# A nanobody interface on a Chryseobacterium peptidase C39 domain

## The starting design and its pose

The starting design is a nanobody (VHH) that lies against a peptidase C39 domain-containing protein from Chryseobacterium, using CDR2, CDR3 and part of its framework. Every structure and binding outcome described here is computed, and none has been measured.

Target sequence: MIGKYEYLLSFNFLLNKFVKQHKKAGKIRDYNIPIEDYNFYSFYNILQNDFDIESMVVRLDDWNDIEELSFPAIAFLKINGGIFVLMHDYRDGKVFWESKEYGKQVNTFSLFKKISDQVFLIS

Starting nanobody: QLQLVESGGGLVQAGGSMRLSCAASGSIAIGAVGWHRQAPGKQRELVAAILRTSTAYDDSVKGRFTISRDNTKNTVYLQMNSLKVEDTAVYYCARYRKRPGDPRYWGQGTQVTVSS

Predicted structure:
């Protein structure tokens, strides 16, 4: 589990990069959400309400569906007590992701499957 | 290149059912597809989405709507049951972008009107 203050840095890092990659005009803001709102639906609601970015939270019932994800995507990894990350791409059996905590990372699909909760926010 | 065409909308009484279709054409397979809706004076909102088999639903339609996909027909369906007046909207299908910078493709929409 990341520290009380660190979850806000992580949340805003991901949100700002997600919004920037959708090339939306306007200022990126730093959000102050309570810890109980550190979840996929806070990303969803902010993207819709403040940036007019329509997204969806989807669970992959079949891992082969990873080939059809849109990028960037937000994922949750069951490492270090659970962290959200930004997925940039999936190609050649490898997952490319980034977080505030760990920087840019590349995992094999096999390893990624072991640490992902199979839930993604895509747009 | 990719074209999406919605069909199946119309007028239906509350409690009724309706099935929408989204046919895709062009060189790109369907991929990730969502149904969205826009009621008069409101923001467009996600209703349901499907990848190959995985699905997602807005809470307001869970248990009433079912999204499905027929890969042989390159078509995505939205089965809408137990329709409410609040479901009245123009329904759009969208193919989501694969990578940053890719366009998101939209159909022209089909009107669904639920009368009480």
């Amino acid at each position: 589990m990341i520290g009380k203050y660190e979850y806000l840095l992580s949340f805003n890092f991901l949100l700002n990069k997600f919004v920037k990659q959708h090339k939306k005009a306007g200022k990126i803001r730093d959000y102050n959400i309570p810890i109980e709102d550190y979840n996929f639906y806070s990303f969803y609601n902010i993207l819709q309400n403040d940036f007019d970015i329509e997204s969806m939270v989807v669970r992959l019932d079949d891992w082969n569906d990873i080939e059809e994800l849109s990028f960037p995507a937000i994922a949750f990894l069951k490492i270090n007590g659970g962290i959200f990350v930004l997925m940039h791409d999936y190609r050649d059996g490898k997952v490319f992701w980034e977080s505030k905590e760990y920087g840019k990372q590349v995992n094999t699909f096999s390893l990624f499957k072991k640490i992902s909760d199979q839930v993604f926010l895509i747009s | 290149q990719l074209q999406l065409v919605e069909s199946g909308g119309g007028l239906v009484q509350a409690g009724g059912s309706m099935r929408l279709s989204c046919a895709a054409s062009g060189s790109i397979a369907i991929g990730a597809v969502g149904w969205h809706r826009q009621a008069p004076g409101k923001q467009r909102e996600l209703v349901a989405a499907i990848l190959r088999t995985s699905t997602a639903y807005d809470d307001s339609v869970k248990g009433r709507f079912t999204i499905s996909r027929d890969n042989t027909k390159n078509t995505v369906y939205l089965q809408m049951n137990s329709l409410k007046v609040e479901d009245t909207a123009v329904y759009y299908c969208a193919r989501y972008r694969k990578r940053p910078g890719d366009p998101r493709y939209w159909g022209q929409g089909t009107q669904v009107t639920v009368s009480s």

Residues are numbered sequentially along each chain, without an antibody numbering scheme. In the binder's CDR2, T53 and S54 hydrogen-bond to target D65, while L51 rests against target V58, D65, E68 and L69. In CDR3, K98 bonds to the target backbone at E67, L69 and F71, and R99 forms a salt bridge with target D89. Framework residues H36 and R44 engage target E54. Each round alters the best design so far, called the template, and is judged against it.

## The CDR1 edge

Round 1 introduces I28->L and I30->S, and the variant is predicted to bind much better. Neither isoleucine has a stable contact with the target; afterwards L28 still has none, and S30 only grazes target E68. New contacts appear elsewhere, as binder L46 and R52 settle against target E54 and E68, respectively, and binder D58 hydrogen-bonds to target Y44. The benefit may be indirect, through the shape of CDR1, and cannot be assigned to either substitution. Both enter the template.

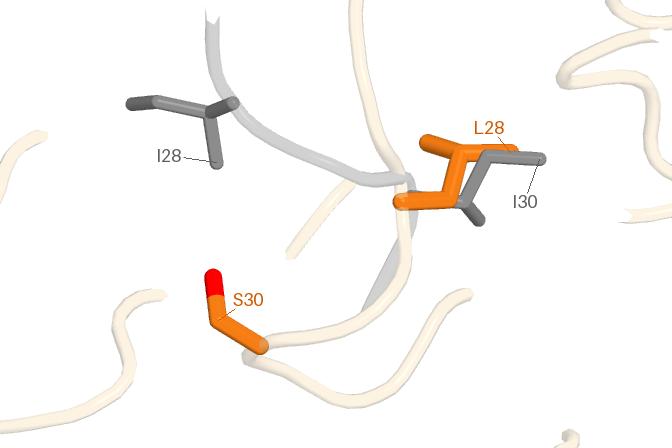
I28->L and I30->S, with the old binder laid onto the new pose, old side chains in gray and new ones in orange; target residues, blue in other close-ups, are too distant to be drawn. These views use one predicted model apiece and draw its polar contacts as dashes; the text goes by what most predictions agree on, which may be fewer bonds.

## CDR2 and CDR3 at the target's aspartates

In round 2, S54->K gives a design predicted to bind much worse. The serine fits against target L60 and D65 and hydrogen-bonds to D65 and the backbone of D61. The lysine variant cannot be placed reliably on the target. A positive charge might seem suited to this acidic stretch, but a long side chain probably cannot reproduce serine's close fit.

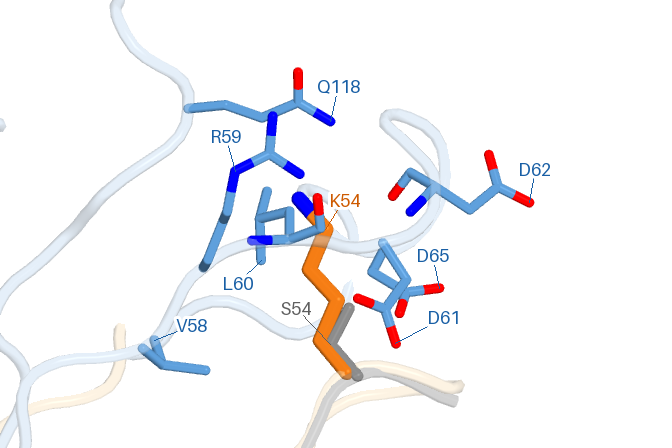
S54->K laid onto the template's pose, near target L60, D61, D62 and D65.

Round 3 tests R99->Y, which is predicted to bind worse. Arginine makes a salt bridge with target D89 and a hydrogen bond to the backbone of Y90. Tyrosine lies against target F71 and D89 and hydrogen-bonds to the latter, but this apparently does not repay the loss of the charge pair and backbone bond. Framework contacts also shift, with binder Q43 and L46 losing interactions.

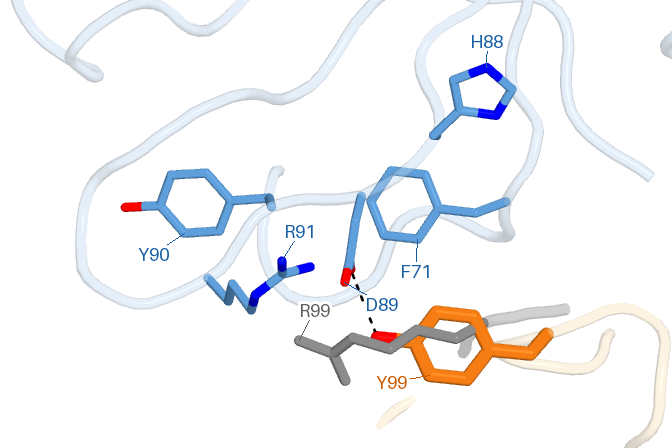
R99->Y beside target F71, D89 and Y90.

Round 4 combines S54->N with R99->H, and predicted binding is much worse. No dependable pose emerges. The pair removes both the serine hydroxyl near target D61 and D65 and the arginine that pairs with target D89. Both replacements are polar, yet asparagine may be too large, and histidine too short and too weakly charged. Their effects cannot be separated.

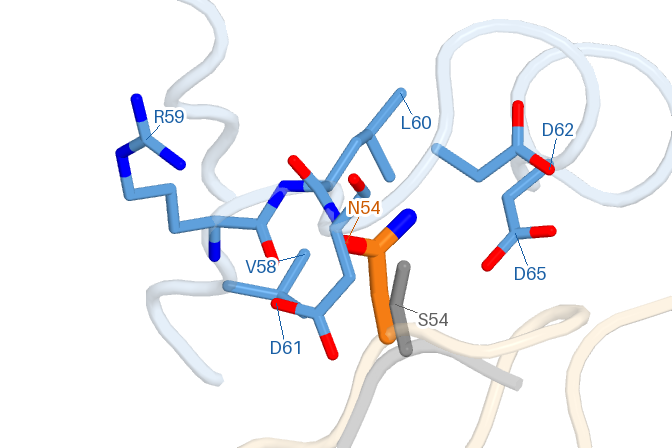
S54->N laid onto the template's pose, with target L60, D61 and D65.

With R99->K in round 5, the nanobody is predicted to bind much worse. Lysine keeps the charge but merely brushes target F71, forming neither the salt bridge to D89 nor the bond to Y90. Together with the tyrosine result, this suggests that the site depends on the reach and hydrogen-bonding geometry of arginine's guanidinium group.

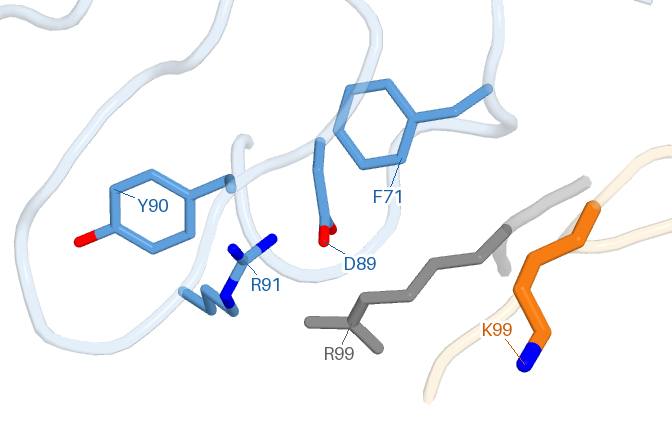
R99->K with target F71, D89, Y90 and R91.

## The target's C terminus and the surface around its acidic helix

Round 6 makes the substitution R104->L, and the result is predicted to bind much worse. The arginine hydrogen-bonds to the backbone of S123, the target's terminal residue, which a leucine side chain cannot do. Losing that bond or exposing a hydrophobic group could be responsible, but the variant's pose is too uncertain to tell.

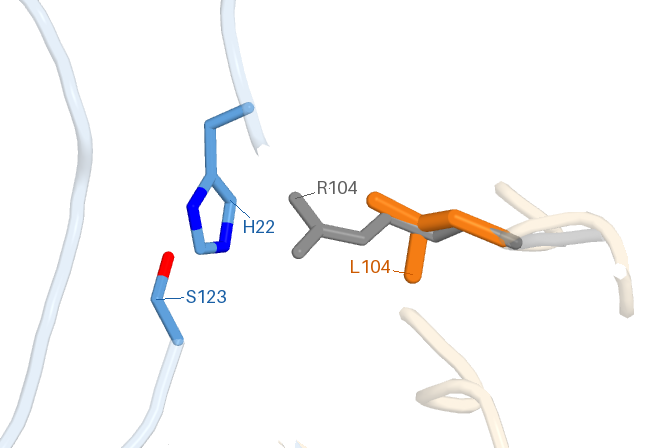
R104->L laid onto the template's pose, near target H22 and S123.

Round 7 pairs L51->G with Y57->S, a combination predicted to bind much worse. Binder L51 covers target V58, E68 and L69, whereas binder Y57 only skims target M56. The variant has no well-defined placement. Glycine would remove nonpolar packing and loosen CDR2, although losing the tyrosine may also matter.

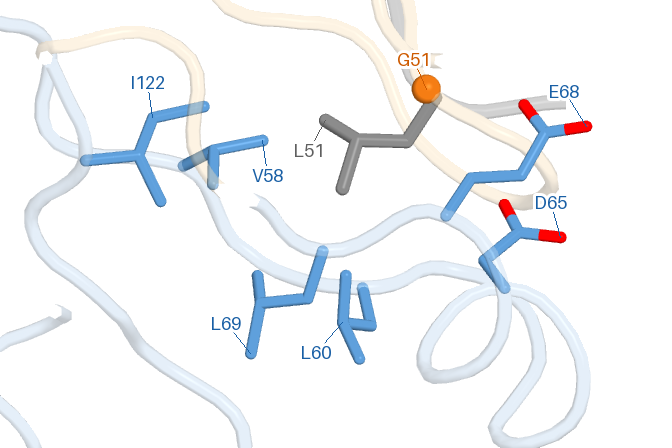
L51->G laid onto the template's pose, facing target V58, E68 and L69.

T53->D and R97->S follow in round 8, and the design is predicted to bind much worse. Aspartate keeps the backbone hydrogen bond to target D65 but loses threonine's side-chain bond, and it puts negative charge beside target D62 and D65. At binder position 97, a backbone hydrogen bond to target S70 fades to a marginal contact. Repulsion is a plausible cause, though it is not tested alone.

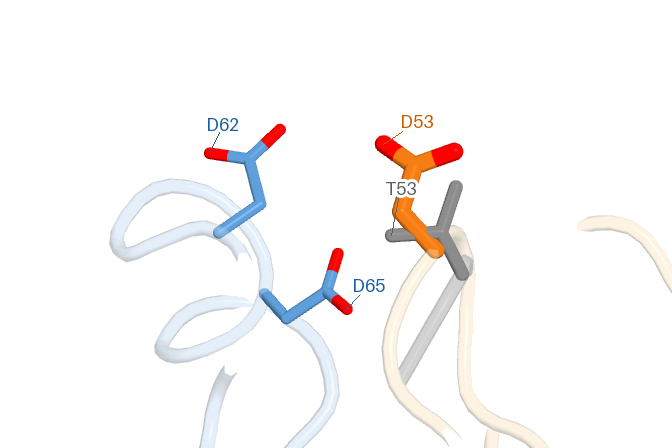
T53->D next to target D62 and D65.

In round 9, G31->E is predicted to bind much worse. Glycine lies at the fringe of target E68 and S70, and glutamate makes only a glancing contact with E68. Binder R52 gains salt bridges to target E67 and E68, while binder L46 and D58 lose their contacts with target E54 and Y44. Added bulk or charge beside the acidic helix may shift the pose.

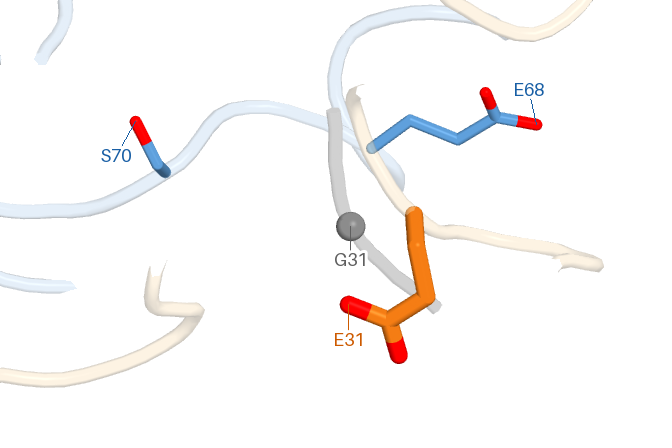
G31->E near target E68 and S70.

Round 10 tries S54->L, for which predicted binding is much worse. Leucine has no hydroxyl to take over serine's bonds around target D61 and D65, and no trustworthy pose is found. As with lysine and asparagine, the side chain is probably too large for the site.

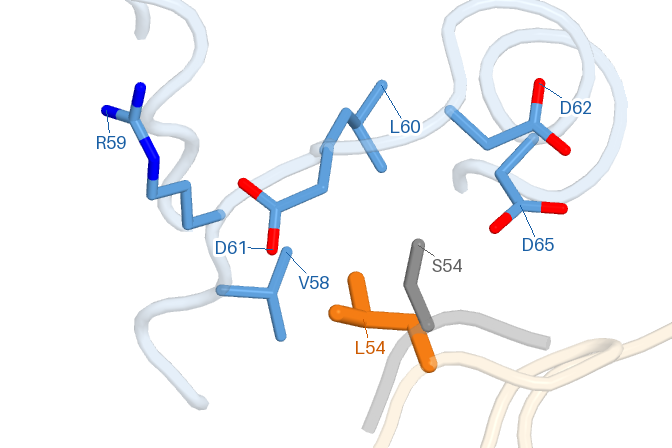
S54->L among target V58, L60, D61 and D65.

## The CDR loops along the target's backbone and strands

Round 11 brings Y96->K and K98->R, and the variant is predicted to bind better. Where tyrosine rests on target S123, lysine lies against I122 and hydrogen-bonds to the S123 backbone. Binder R98 keeps the bonds to the target backbone at E67 and F71, adds bonds at L69 and Y90, and leans on F71. Both new side chains are donors suited to exposed carbonyls, which may explain their joint benefit. The pair is carried forward.

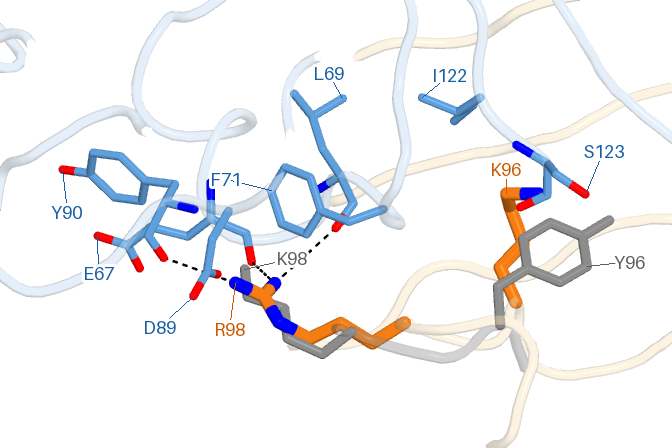
Y96->K and K98->R with target E67, L69, F71, Y90, I122 and S123.

Against this new template, G31->R with A56->L in round 12 is predicted to bind much worse. Arginine finds no lasting partner, although the glycine it replaces borders target E68. Alanine touches target M56 and V58, but leucine retains only V58, and binder D58 loses its bond to target Y44. Either position may need a small residue, a reading consistent with round 9.

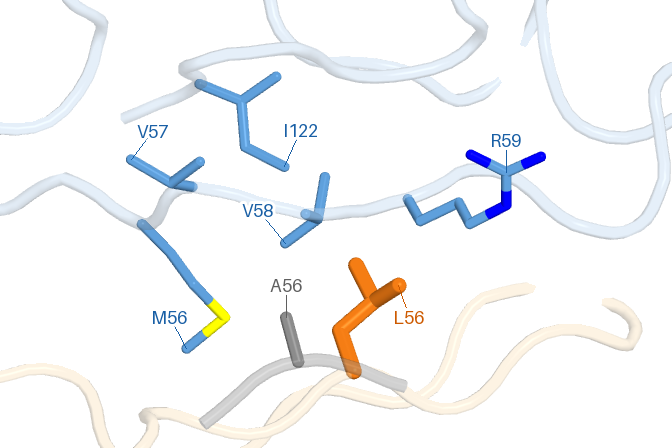
A56->L facing target M56, V57 and V58.

Round 13 joins S54->M to R97->E, giving a design predicted to bind much worse. Its position on the target is unresolved. Binder R97 has only faint contact with target S70 and S123, whereas S54 bonds to target D61 and D65. The earlier single substitutions suggest that losing serine could suffice, but the charge reversal may contribute.

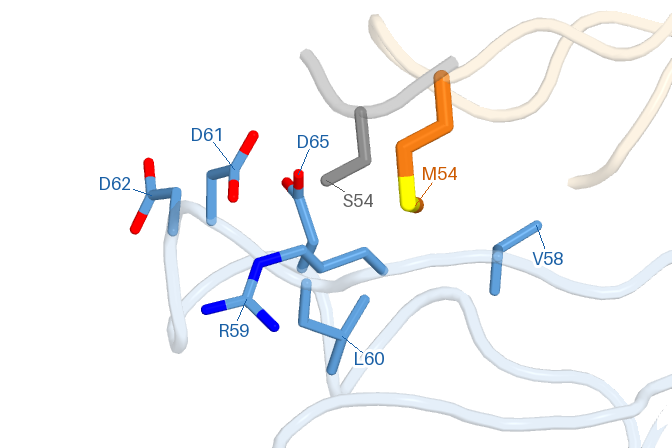
S54->M with target L60, D61, D62 and D65.

In round 14, R52->N and R98->N leave predicted binding about the same. Binder N52 loses the salt bridge to target E68 but keeps its backbone bond to that residue. Binder N98 retains bonds to the target backbone at L69 and F71 while giving up those at E67 and Y90. The surviving bonds may matter most, or new packing by binder H36 and L51 may offset the losses. The template keeps both arginines.

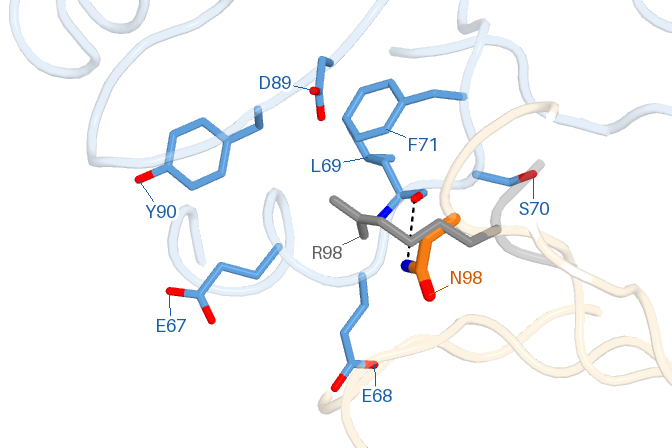
R98->N beside target E67, L69, F71 and Y90.

Round 15 introduces A32->I, and the nanobody is predicted to bind better. Alanine scarcely reaches target E68, while isoleucine nestles against E68, L69, S70 and I122. The branched side chain seems to fill unused space beside the target's nonpolar L69 and I122. Although binder K96 loses its bond to target S123, among other shifts, I32 joins the template.

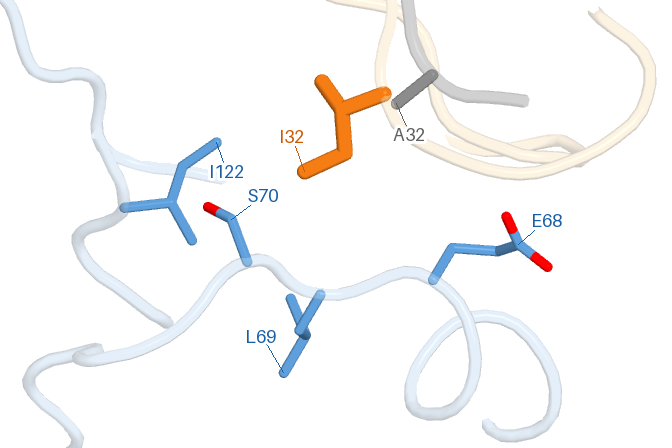
A32->I with target E68, L69, S70 and I122.

Round 16 tests R104->E, which is predicted to bind better, and the substitution is kept. In this template the arginine no longer holds a persistent target contact, and glutamate makes none either. Elsewhere, binder R99 regains its bond to the backbone of target Y90, and binder R98 trades packing against target F71 for E68. These contacts do not clearly explain the gain. Given round 6, the position may prefer a polar residue, though the templates differ.

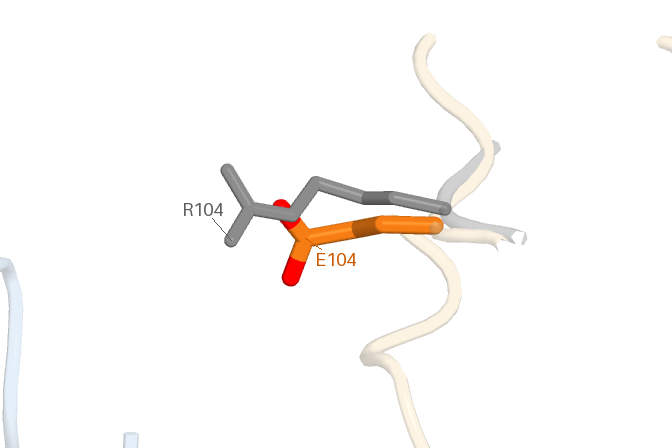
R104->E, with no target residue close enough to be drawn.

## The interface as a whole

The best design is that of round 16, carrying I28->L, I30->S, A32->I, Y96->K, K98->R and R104->E. It is predicted to bind much better than the starting nanobody, and its interface is modelled with confidence.

Final nanobody: QLQLVESGGGLVQAGGSMRLSCAASGSLASGIVGWHRQAPGKQRELVAAILRTSTAYDDSVKGRFTISRDNTKNTVYLQMNSLKVEDTAVYYCARKRRRPGDPEYWGQGTQVTVSS

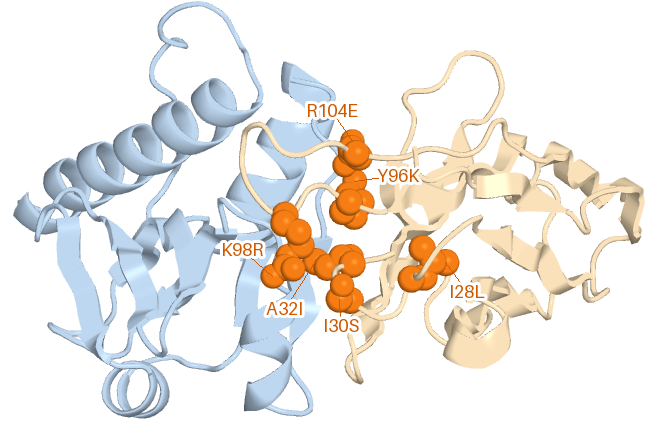
The final complex, with the target in pale blue, the binder in pale orange and the side chains that differ from the start as orange spheres.

The predictions favor a binder that meets this acidic surface with precisely placed hydrogen-bond donors. The clearest preferences are serine at binder position 54, against target D61 and D65, and arginine at 99, against target D89. Binder T53 adds a neutral hydroxyl at target D65, and framework H36 and R44, never varied here, hold target E54. Binder positions 52 and 98 appear more tolerant, accepting asparagine together.

Nonpolar packing is favored where there is room, with isoleucine at binder position 32 and probably leucine at 51. Position 31 is best left as glycine and, less certainly, 56 as alanine, while glutamate suits the peripheral position 104. The predictions argue against larger residues at 54, even a conservative replacement of R99, leucine at 104 and, tentatively, negative charge beside the target's D62, D65 or E68.